A binder for this site on YhcF, a GntR-family transcriptional regulator from Eubacteriales, faces a mixed surface of helices and loops. Charged and polar groups lie beside hydrophobic ones, so it must cover nonpolar surface while finding partners for any polar atoms it buries.

Target sequence: MEFRTDIPIYRQIATSIKEQIASGCLHPGDKLLSVREYSVFYEVSALTIQRAMQLLDREGVIHSQKGVGSFVKDGAGEIVKKDMVARLVKEFVTSMKNTGASKDEIMKLVEREAGEQEYDGT

The starting design is an antibody Fv with these heavy and light variable domains: VH: QVQLKESGPGILQPSQTLSLTCSFSGFSSLFELLGVSWIRQPSGKGLEWLAHIFILESRFYNPSLKSRLKISKDTSNNQVFLKITSVDTADTATYYCVQGEMEYWGQGTSVTVSS VL: DIVLTQSPGSLAVSLGQRATISCRASESVFYMRRNDLHWYQQKPGQPPKLLIYRASNRASGIPDRFSGSGSRTDFTLTINPVEADDVATYYCQQSLLLLVTFGAGTKLEIK

Folding the sequences together gives this model.
Amino acid sequence: MEFRTDIPIYRQIATSIKEQIASGCLHPGDKLLSVREYSVFYEVSALTIQRAMQLLDREGVIHSQKGVGSFVKDGAGEIVKKDMVARLVKEFVTSMKNTGASKDEIMKLVEREAGEQEYDGT
Amino acid sequence: QVQLKESGPGILQPSQTLSLTCSFSGFSSLFELLGVSWIRQPSGKGLEWLAHIFILESRFYNPSLKSRLKISKDTSNNQVFLKITSVDTADTATYYCVQGEMEYWGQGTSVTVSS
Amino acid sequence: DIVLTQSPGSLAVSLGQRATISCRASESVFYMRRNDLHWYQQKPGQPPKLLIYRASNRASGIPDRFSGSGSRTDFTLTINPVEADDVATYYCQQSLLLLVTFGAGTKLEIK
């Protein structure tokens, strides 16, 4: 995996695992790779993987069973979808503000685009 | 009714950078979460996976080609890009972009690296 | 780094007969109750088309005469009965841990 330099690596790994859940690569009840196996796969330290796994656990996406491993929780898909939608909206708004767009301009663009997709849906 | 279309330079010289664009339209919101892959096929040969990008830009590369590959996207224009640096004749192929669990394939774009 | 070995490289079958194509993985592709092994058909001049996903599930619009079986390292695509429209190259593909590899392909021809 290629990592961005402006985001902590452990957060990017957690995002990658969420994307795998949302896409159906990982399903509820699936056993995740061990910290050591993820460390090899992502080419990062075990500490970085532990931080990513702790974040996912805290967010209710995974559950750890001591001596057994970590598993994708039931309902993780809904949590992940909400998180991904929120991140996409935040990224869009940030990008528009960086171009100098006002709040009103952003709202008008969203309204126009939502109406355009409505026509395309026919 | 996802539609994908690849575009690229057609012909380029050895040592140049190959730049490819995948443009997509039509969608289900669920299918946007699956991301986009690039796959290539030399004429009369098999398929080789190159890279994958998810909607939040997690990026994965074929390990044998990783140093030469860069995948990126522009969500506002529904485009995904692939760059391959330092091309040679072995990079001559048809290049496909693919979405979903590899269910939706573009028609492909032919790339020739002339000797 | 999972190598997929397809056999045979080419196959000639009479109309109405059974065609059997093998795919062997260098490592198990079984993970969490699933085999991440898929089959594609590619007709000349066309992009590949998904036939079978996760070893045995037919993709949308794929007729019953295509079936997949197998587990872990040994997989089979069966076409029964073979029809003229089935002249194509068939590929197996795995995507375990998002590292995708393909078999070298099997060309199917009609006798």
């Amino acid at each position: 995996m290629e990592f961005r330099t402006d985001i902590p690596i452990y957060r990017q790994i957690a995002t990658s695992i969420k994307e795998q859940i949302a896409s159906g690569c990982l399903h509820p009840g699936d056993k995740l790779l061990s910290v050591r196996e993820y460390s090899v796969f992502y080419e990062v330290s075990a500490l970085t993987i532990q931080r990513a796994m702790q974040l996912l656990d805290r967010e209710g996406v995974i559950h750890s069973q001591k001596g057994v491993g970590s598993f994708v929780k039931d309902g993780a898909g809904e949590i992940v979808k909400k998180d991904m939608v929120a991140r996409l909206v935040k990224e869009f708004v940030t990008s528009m503000k960086n171009t100098g767009a006002s709040k009103d301009e952003i709202m008008k663009l969203v309204e126009r685009e939502a109406g355009e997709q409505e026509y395309d849906g026919t | 009714q996802v539609q994908l279309k690849e575009s690229g330079p057609g012909i380029l010289q050895p040592s140049q950078t190959l730049s490819l664009t995948c443009s997509f339209s039509g969608f289900s919101s669920l299918f946007e979460l699956l991301g986009v892959s690039w796959i290539r096929q030399p004429s009369g040969k098999g398929l080789e996976w190159l890279a994958h990008i998810f909607i939040l830009e997690s990026r994965f590369y074929n390990p044998s080609l990783k140093s030469r590959l860069k995948i990126s996207k522009d969500t506002s224009n529904n485009q995904v890009f692939l760059k391959i640096t330092s091309v040679d004749t072995a990079d001559t192929a048809t290049y496909y972009c693919v979405q979903g669990e590899m269910e939706y394939w573009g028609q492909g774009t032919s790339v020739t690296v002339s000797s | 780094d999972i190598v997929l070995t397809q056999s045979p490289g080419s196959l000639a079958v009479s109309l109405g007969q059974r065609a059997t194509i093998s795919c062997r993985a260098s490592e198990s592709v079984f993970y969490m109750r699933r085999n991440d092994l898929h089959w594609y058909q590619q007709k000349p001049g066309q992009p590949p088309k998904l036939l079978i996903y996760r070893a045995s599930n037919r993709a949308s619009g794929i007729p019953d005469r295509f079936s997949g079986s197998g587990s872990r390292t040994d997989f089979t695509l069966t076409i029964n009965p073979v029809e003229a429209d089935d002249v194509a190259t068939y590929y197996c593909q795995q995507s375990l841990l998002l590292l995708v590899t393909f078999g070298a392909g099997t060309k199917l021809e009609i006798k």

All structures and binding effects here come from computation, not experiment. Residues are numbered sequentially along each chain, not by an antibody convention. Each variant carries one replacement and is compared with the incumbent, the best design so far.

## Valine at light 31

Under light Tyr31Val, predicted affinity holds steady. This CDR-L1 tyrosine hydrogen-bonds to the backbone of target Lys31, whereas valine only grazes target Leu33. Light Met32 gains packing against target Leu26 and Leu33, which may compensate. The starting design remains the incumbent.

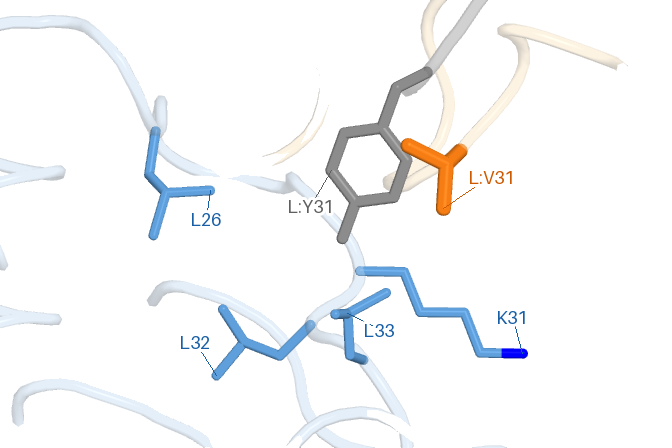
Light Tyr31Val near target Leu26, Lys31 and Leu33, with the old side chain gray, the new one orange and target residues blue. These views use one predicted model apiece and draw its polar contacts as dashes; some don't hold up in repeat predictions, and the text doesn't count them.

## Arginine at light 32

Light Met32Arg moves predicted binding in neither direction. Methionine rests against target Asp30 and Lys31, and arginine against Leu26 and Asp30. The new positive charge forms no salt bridge with that aspartate, and the replacement is not kept.

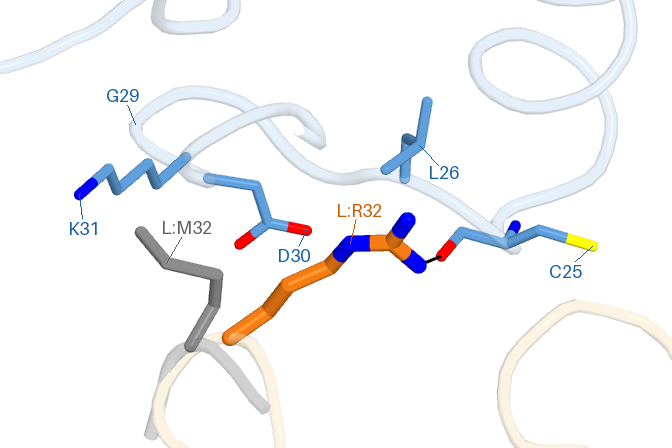
Light Met32Arg beside target Leu26, Asp30 and Lys31.

## Lysine at heavy 58

The modelled interface with heavy Ser58Lys is far worse than the incumbent's. In CDR-H2, the serine lies against target Ser16 and hydrogen-bonds to Glu19. Lysine could in principle pair with a glutamate, but the variant has no reliable docked structure, suggesting that the space is too small. Serine stays.

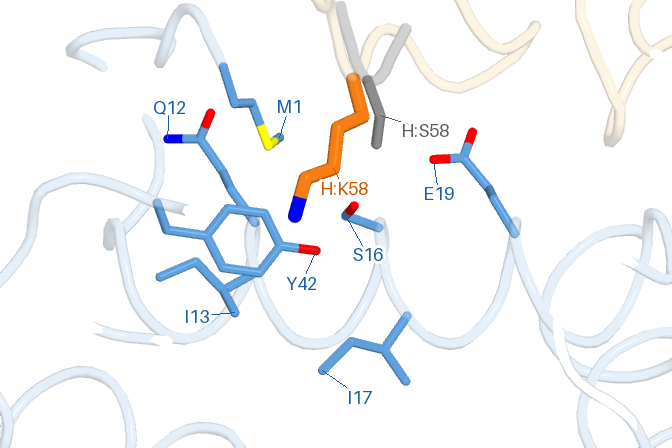
Heavy Ser58Lys, overlaid on the earlier design's pose, near target Ser16, Glu19 and Tyr42.

## Histidine at heavy 56

With heavy Leu56His applied, predicted binding is greatly reduced. This CDR-H2 leucine nestles among target Thr15, Glu19, Met84, Arg87 and Leu88, while its backbone hydrogen-bonds to Glu19. The variant cannot be placed with confidence, probably because a flat, polar ring suits this largely nonpolar recess poorly. It is discarded.

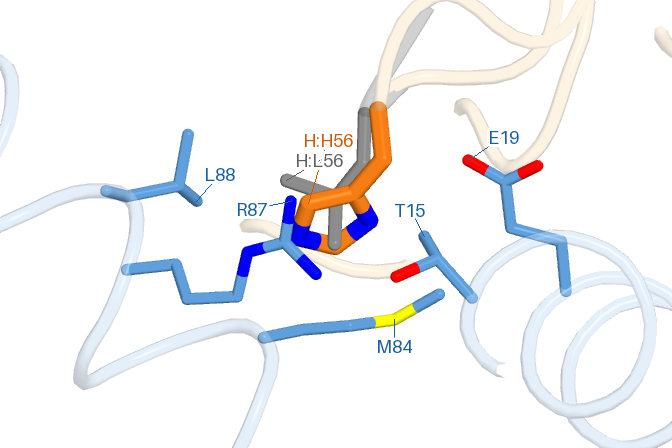
Heavy Leu56His among target Thr15, Glu19, Met84, Arg87 and Leu88.

## Glutamate at heavy 56

With heavy Leu56Glu in place, the model indicates much weaker binding. Again no dependable pose emerges. Although target Arg87 offers a countercharge, a carboxylate here would have to shed water beside Met84 and Leu88 and approach the like-charged Glu19. Both replacements point to a need for hydrophobic packing, and leucine remains.

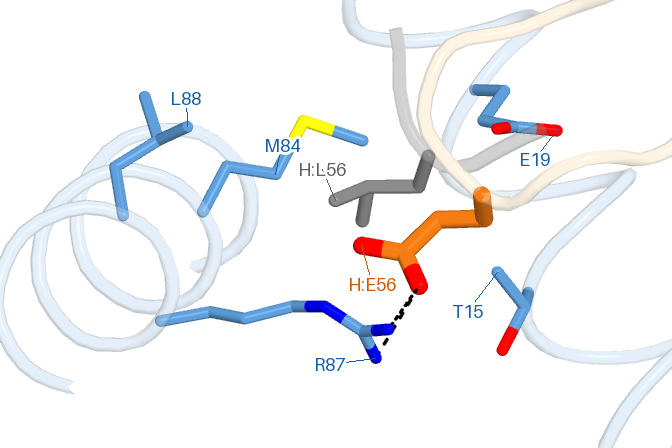
Heavy Leu56Glu with target Glu19, Met84, Arg87 and Leu88.

## Tyrosine at heavy 54

With heavy Phe54Tyr, the binder is predicted to fall far short of the incumbent. The CDR-H2 phenylalanine lies against target Glu19 and Gln20. Adding just a hydroxyl leaves the binding geometry uncertain, perhaps because the ring's tip has no spare room or hydrogen-bond partner. Phenylalanine is retained.

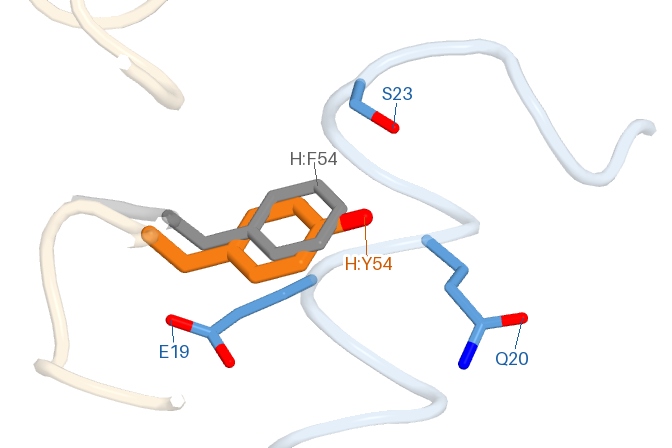
Heavy Phe54Tyr beside target Glu19, Gln20 and Ser23.

## Phenylalanine at heavy 55

Under heavy Ile55Phe, computed affinity stays level. Isoleucine, in CDR-H2, only brushes target Glu19, Met84 and Leu88, while the larger ring settles against the latter two. Elsewhere, light Tyr31 trades its bond to the target backbone for packing on Leu33. The added hydrophobic contact brings no net benefit, so the incumbent stands.

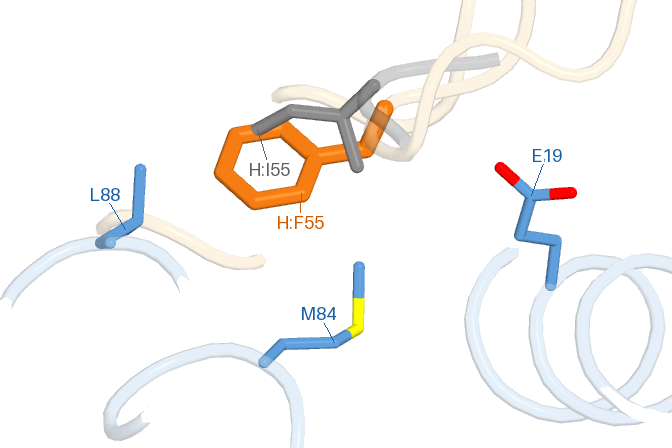
Heavy Ile55Phe near target Glu19, Met84 and Leu88.

## Tyrosine at light 32

Light Met32Tyr shifts predicted binding upward. Where methionine meets target Asp30 and Lys31, tyrosine keeps Lys31 and reaches Phe71 on a strand. This aromatic contact may explain the gain, though other contacts shift too: heavy Phe54 now meets target Cys25, while light Arg34 lets go of target His27. The variant becomes the incumbent.

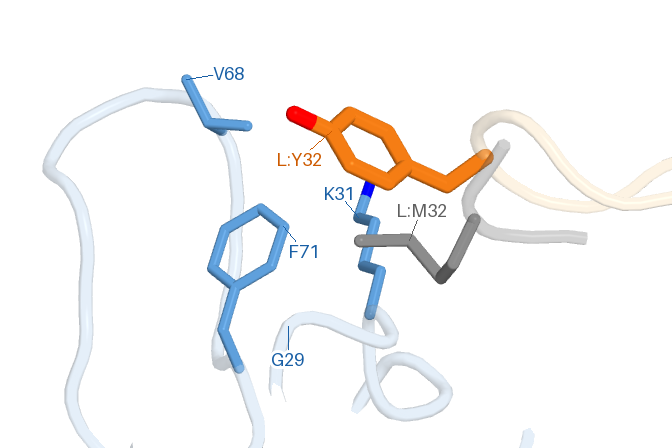
Light Met32Tyr, with the earlier binder overlaid on the variant's pose, near target Lys31 and Phe71.

## Histidine at heavy 101

The modelled interface with heavy Glu101His is about as good as the incumbent's. Both side chains, in CDR-H3, touch target Gly24. Glutamate hydrogen-bonds to the target backbone at Cys25 and histidine at Ser23, so one polar contact seems to substitute for another. Glutamate stays.

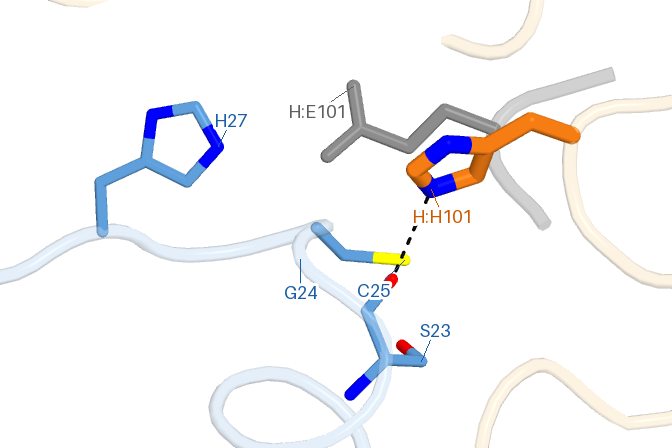
Heavy Glu101His beside target Ser23, Gly24 and Cys25.

## Leucine at heavy 31

With heavy Phe31Leu applied, predicted binding is maintained. The CDR-H1 phenylalanine covers target Lys81, Met84 and Val85, whereas leucine makes no lasting contact. Either this patch contributes little, or light Arg34's renewed hold on target His27 helps offset the loss. The incumbent is unchanged.

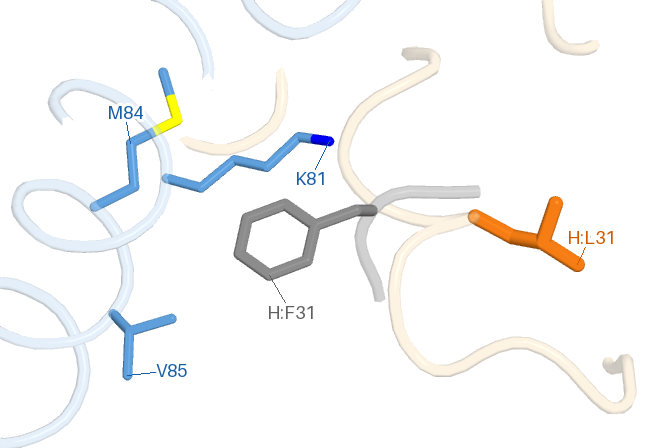
Heavy Phe31Leu near target Lys81, Met84 and Val85.

## Lysine at heavy 28

With heavy Ser28Lys in place, the binder is expected to bind better. Neither residue at this CDR-H1 position touches the target consistently, so the contacts do not explain the gain. Longer-range attraction to acidic target residues is possible but conjectural. The new incumbent carries this lysine along with light Tyr32.

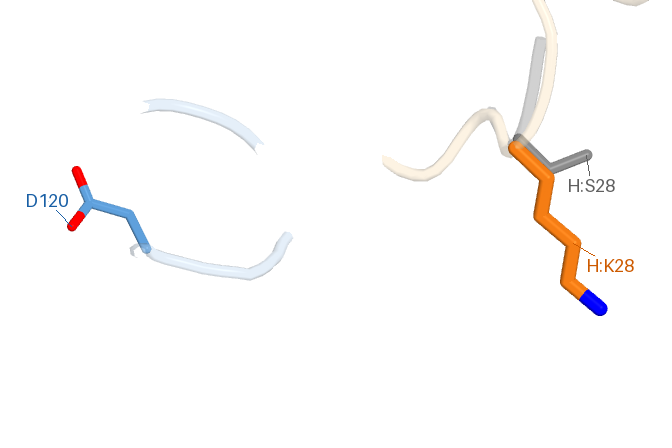
Heavy Ser28Lys shown with target Asp120.

## Tyrosine at heavy 60

With heavy Phe60Tyr, the binder is predicted to outbind the incumbent. The CDR-H2 ring still lies against target Met1, Phe41 and Tyr42, and tyrosine adds hydrogen bonds to Ser16 and Tyr42. The chemical change is the same as at heavy 54, but here the hydroxyl evidently has room and partners. This replacement is carried forward.

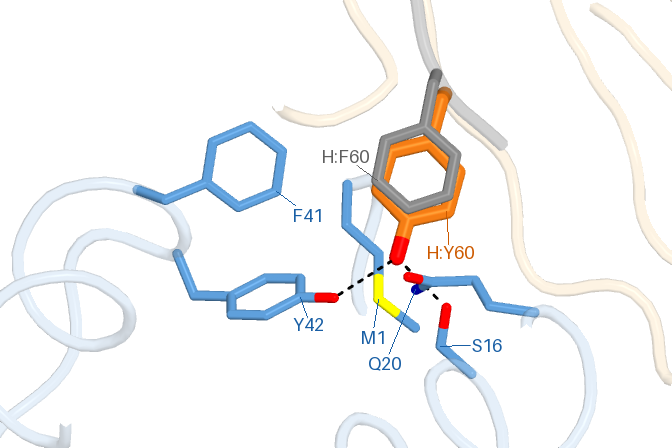
Heavy Phe60Tyr among target Met1, Ser16, Phe41 and Tyr42.

## Lysine at heavy 59

Under heavy Arg59Lys, predicted affinity is essentially unchanged. Both residues, in CDR-H2, lie against target Glu2 and bond to it backbone to backbone. That hydrogen bond needs no guanidinium group, which may explain the tolerance. Arginine is retained.

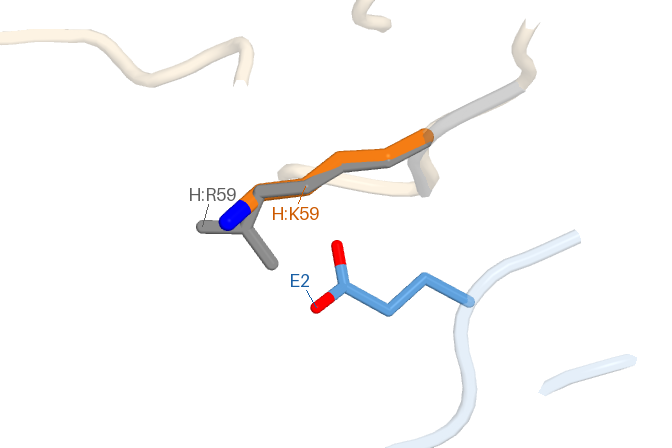
Heavy Arg59Lys beside target Glu2.

## Glutamine at heavy 101

Heavy Glu101Gln sends computed binding neither up nor down. Glutamine preserves glutamate's packing against target Gly24 and Cys25 and adds a hydrogen bond to the Ser23 backbone. As with histidine, the negative charge seems dispensable, but the incumbent is not displaced.

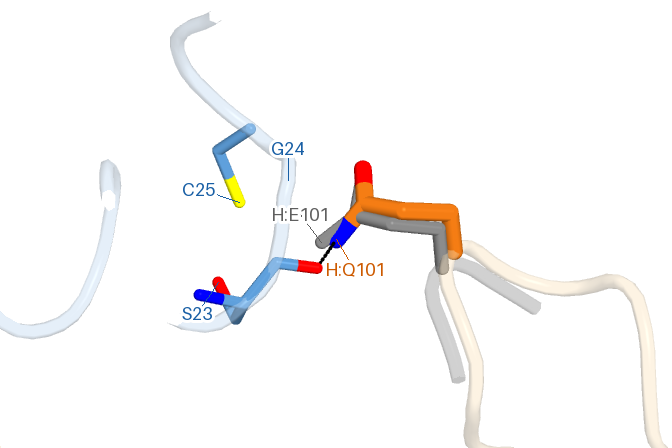
Heavy Glu101Gln with target Ser23, Gly24 and Cys25.

## Leucine at light 31

The modelled interface with light Tyr31Leu roughly equals the incumbent's. By now the tyrosine contacts target Lys31, Leu32, Leu33 and Glu37, hydrogen-bonding to Glu37 and the Leu32 backbone. Leucine keeps only Leu33, but light Tyr32 gains contact with target Leu26 and Asp30. As with valine, neighbors may compensate. Tyrosine remains.

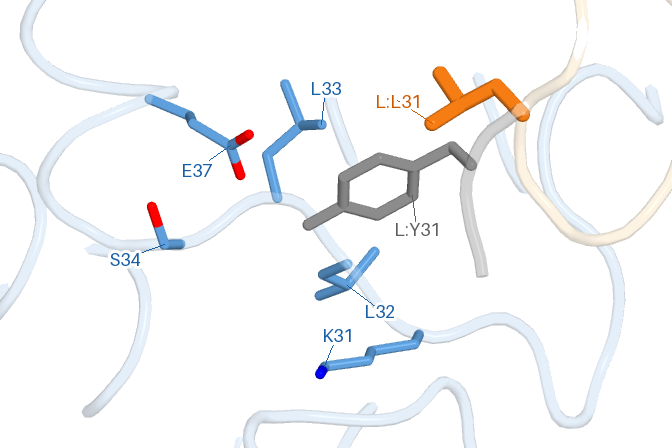
Light Tyr31Leu near target Lys31, Leu32, Leu33 and Glu37.

## Alanine at heavy 61

With heavy Tyr61Ala applied, predicted binding is sharply reduced. This CDR-H2 tyrosine both lies against target Glu2 and hydrogen-bonds to it, and alanine does neither. The salt bridge from heavy framework Lys70 to Glu2 also disappears, suggesting that the ring helps position the glutamate. The variant is set aside.

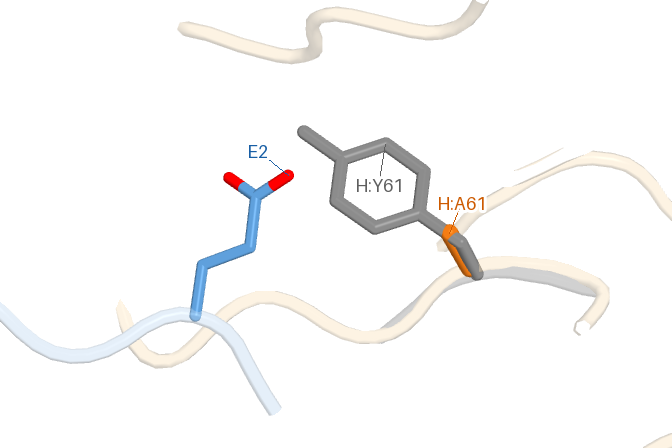
Heavy Tyr61Ala beside target Glu2.

## The resulting design

The best design combines light Met32Tyr with heavy Ser28Lys/Phe60Tyr. It is predicted to bind far better than the starting design, and its interface is modelled with confidence.

Final sequences: VH: QVQLKESGPGILQPSQTLSLTCSFSGFKSLFELLGVSWIRQPSGKGLEWLAHIFILESRYYNPSLKSRLKISKDTSNNQVFLKITSVDTADTATYYCVQGEMEYWGQGTSVTVSS VL: DIVLTQSPGSLAVSLGQRATISCRASESVFYYRRNDLHWYQQKPGQPPKLLIYRASNRASGIPDRFSGSGSRTDFTLTINPVEADDVATYYCQQSLLLLVTFGAGTKLEIK

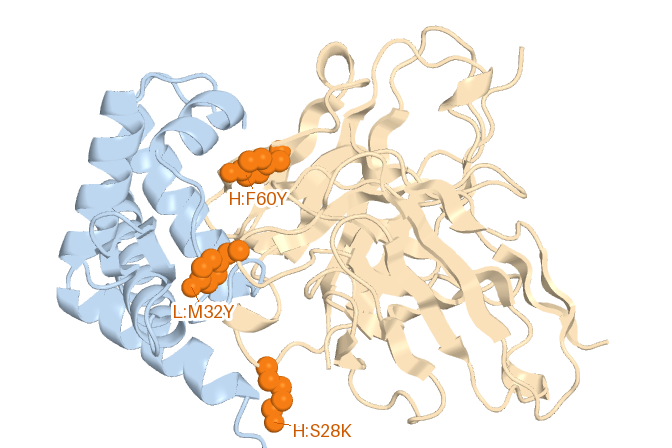
The final complex, with the target pale blue, the binder pale orange and side chains that differ from the start as orange spheres.

## What this target asks of a binder

The predictions place the main demands on heavy CDR-H2. Around target Glu19, they favor an unhydroxylated aromatic ring at heavy 54, a hydrophobic leucine at heavy 56 and a small hydrogen-bonding serine at heavy 58. Tyrosine is favored at heavy 60, where it bonds to target Ser16 and Tyr42, and at heavy 61, where it holds target Glu2. Beyond this loop, they favor an aromatic side chain at light 32 that reaches target Phe71, and lysine at heavy 28 for reasons that remain unclear.

Light 31 and heavy 31, 55, 59 and 101 tolerate the replacements tried, so a contact gained or lost need not change predicted affinity. The changes to avoid, on these predictions, are a hydroxyl on heavy 54, polarity or charge at heavy 56, a long charged side chain at heavy 58 and truncation of heavy 61.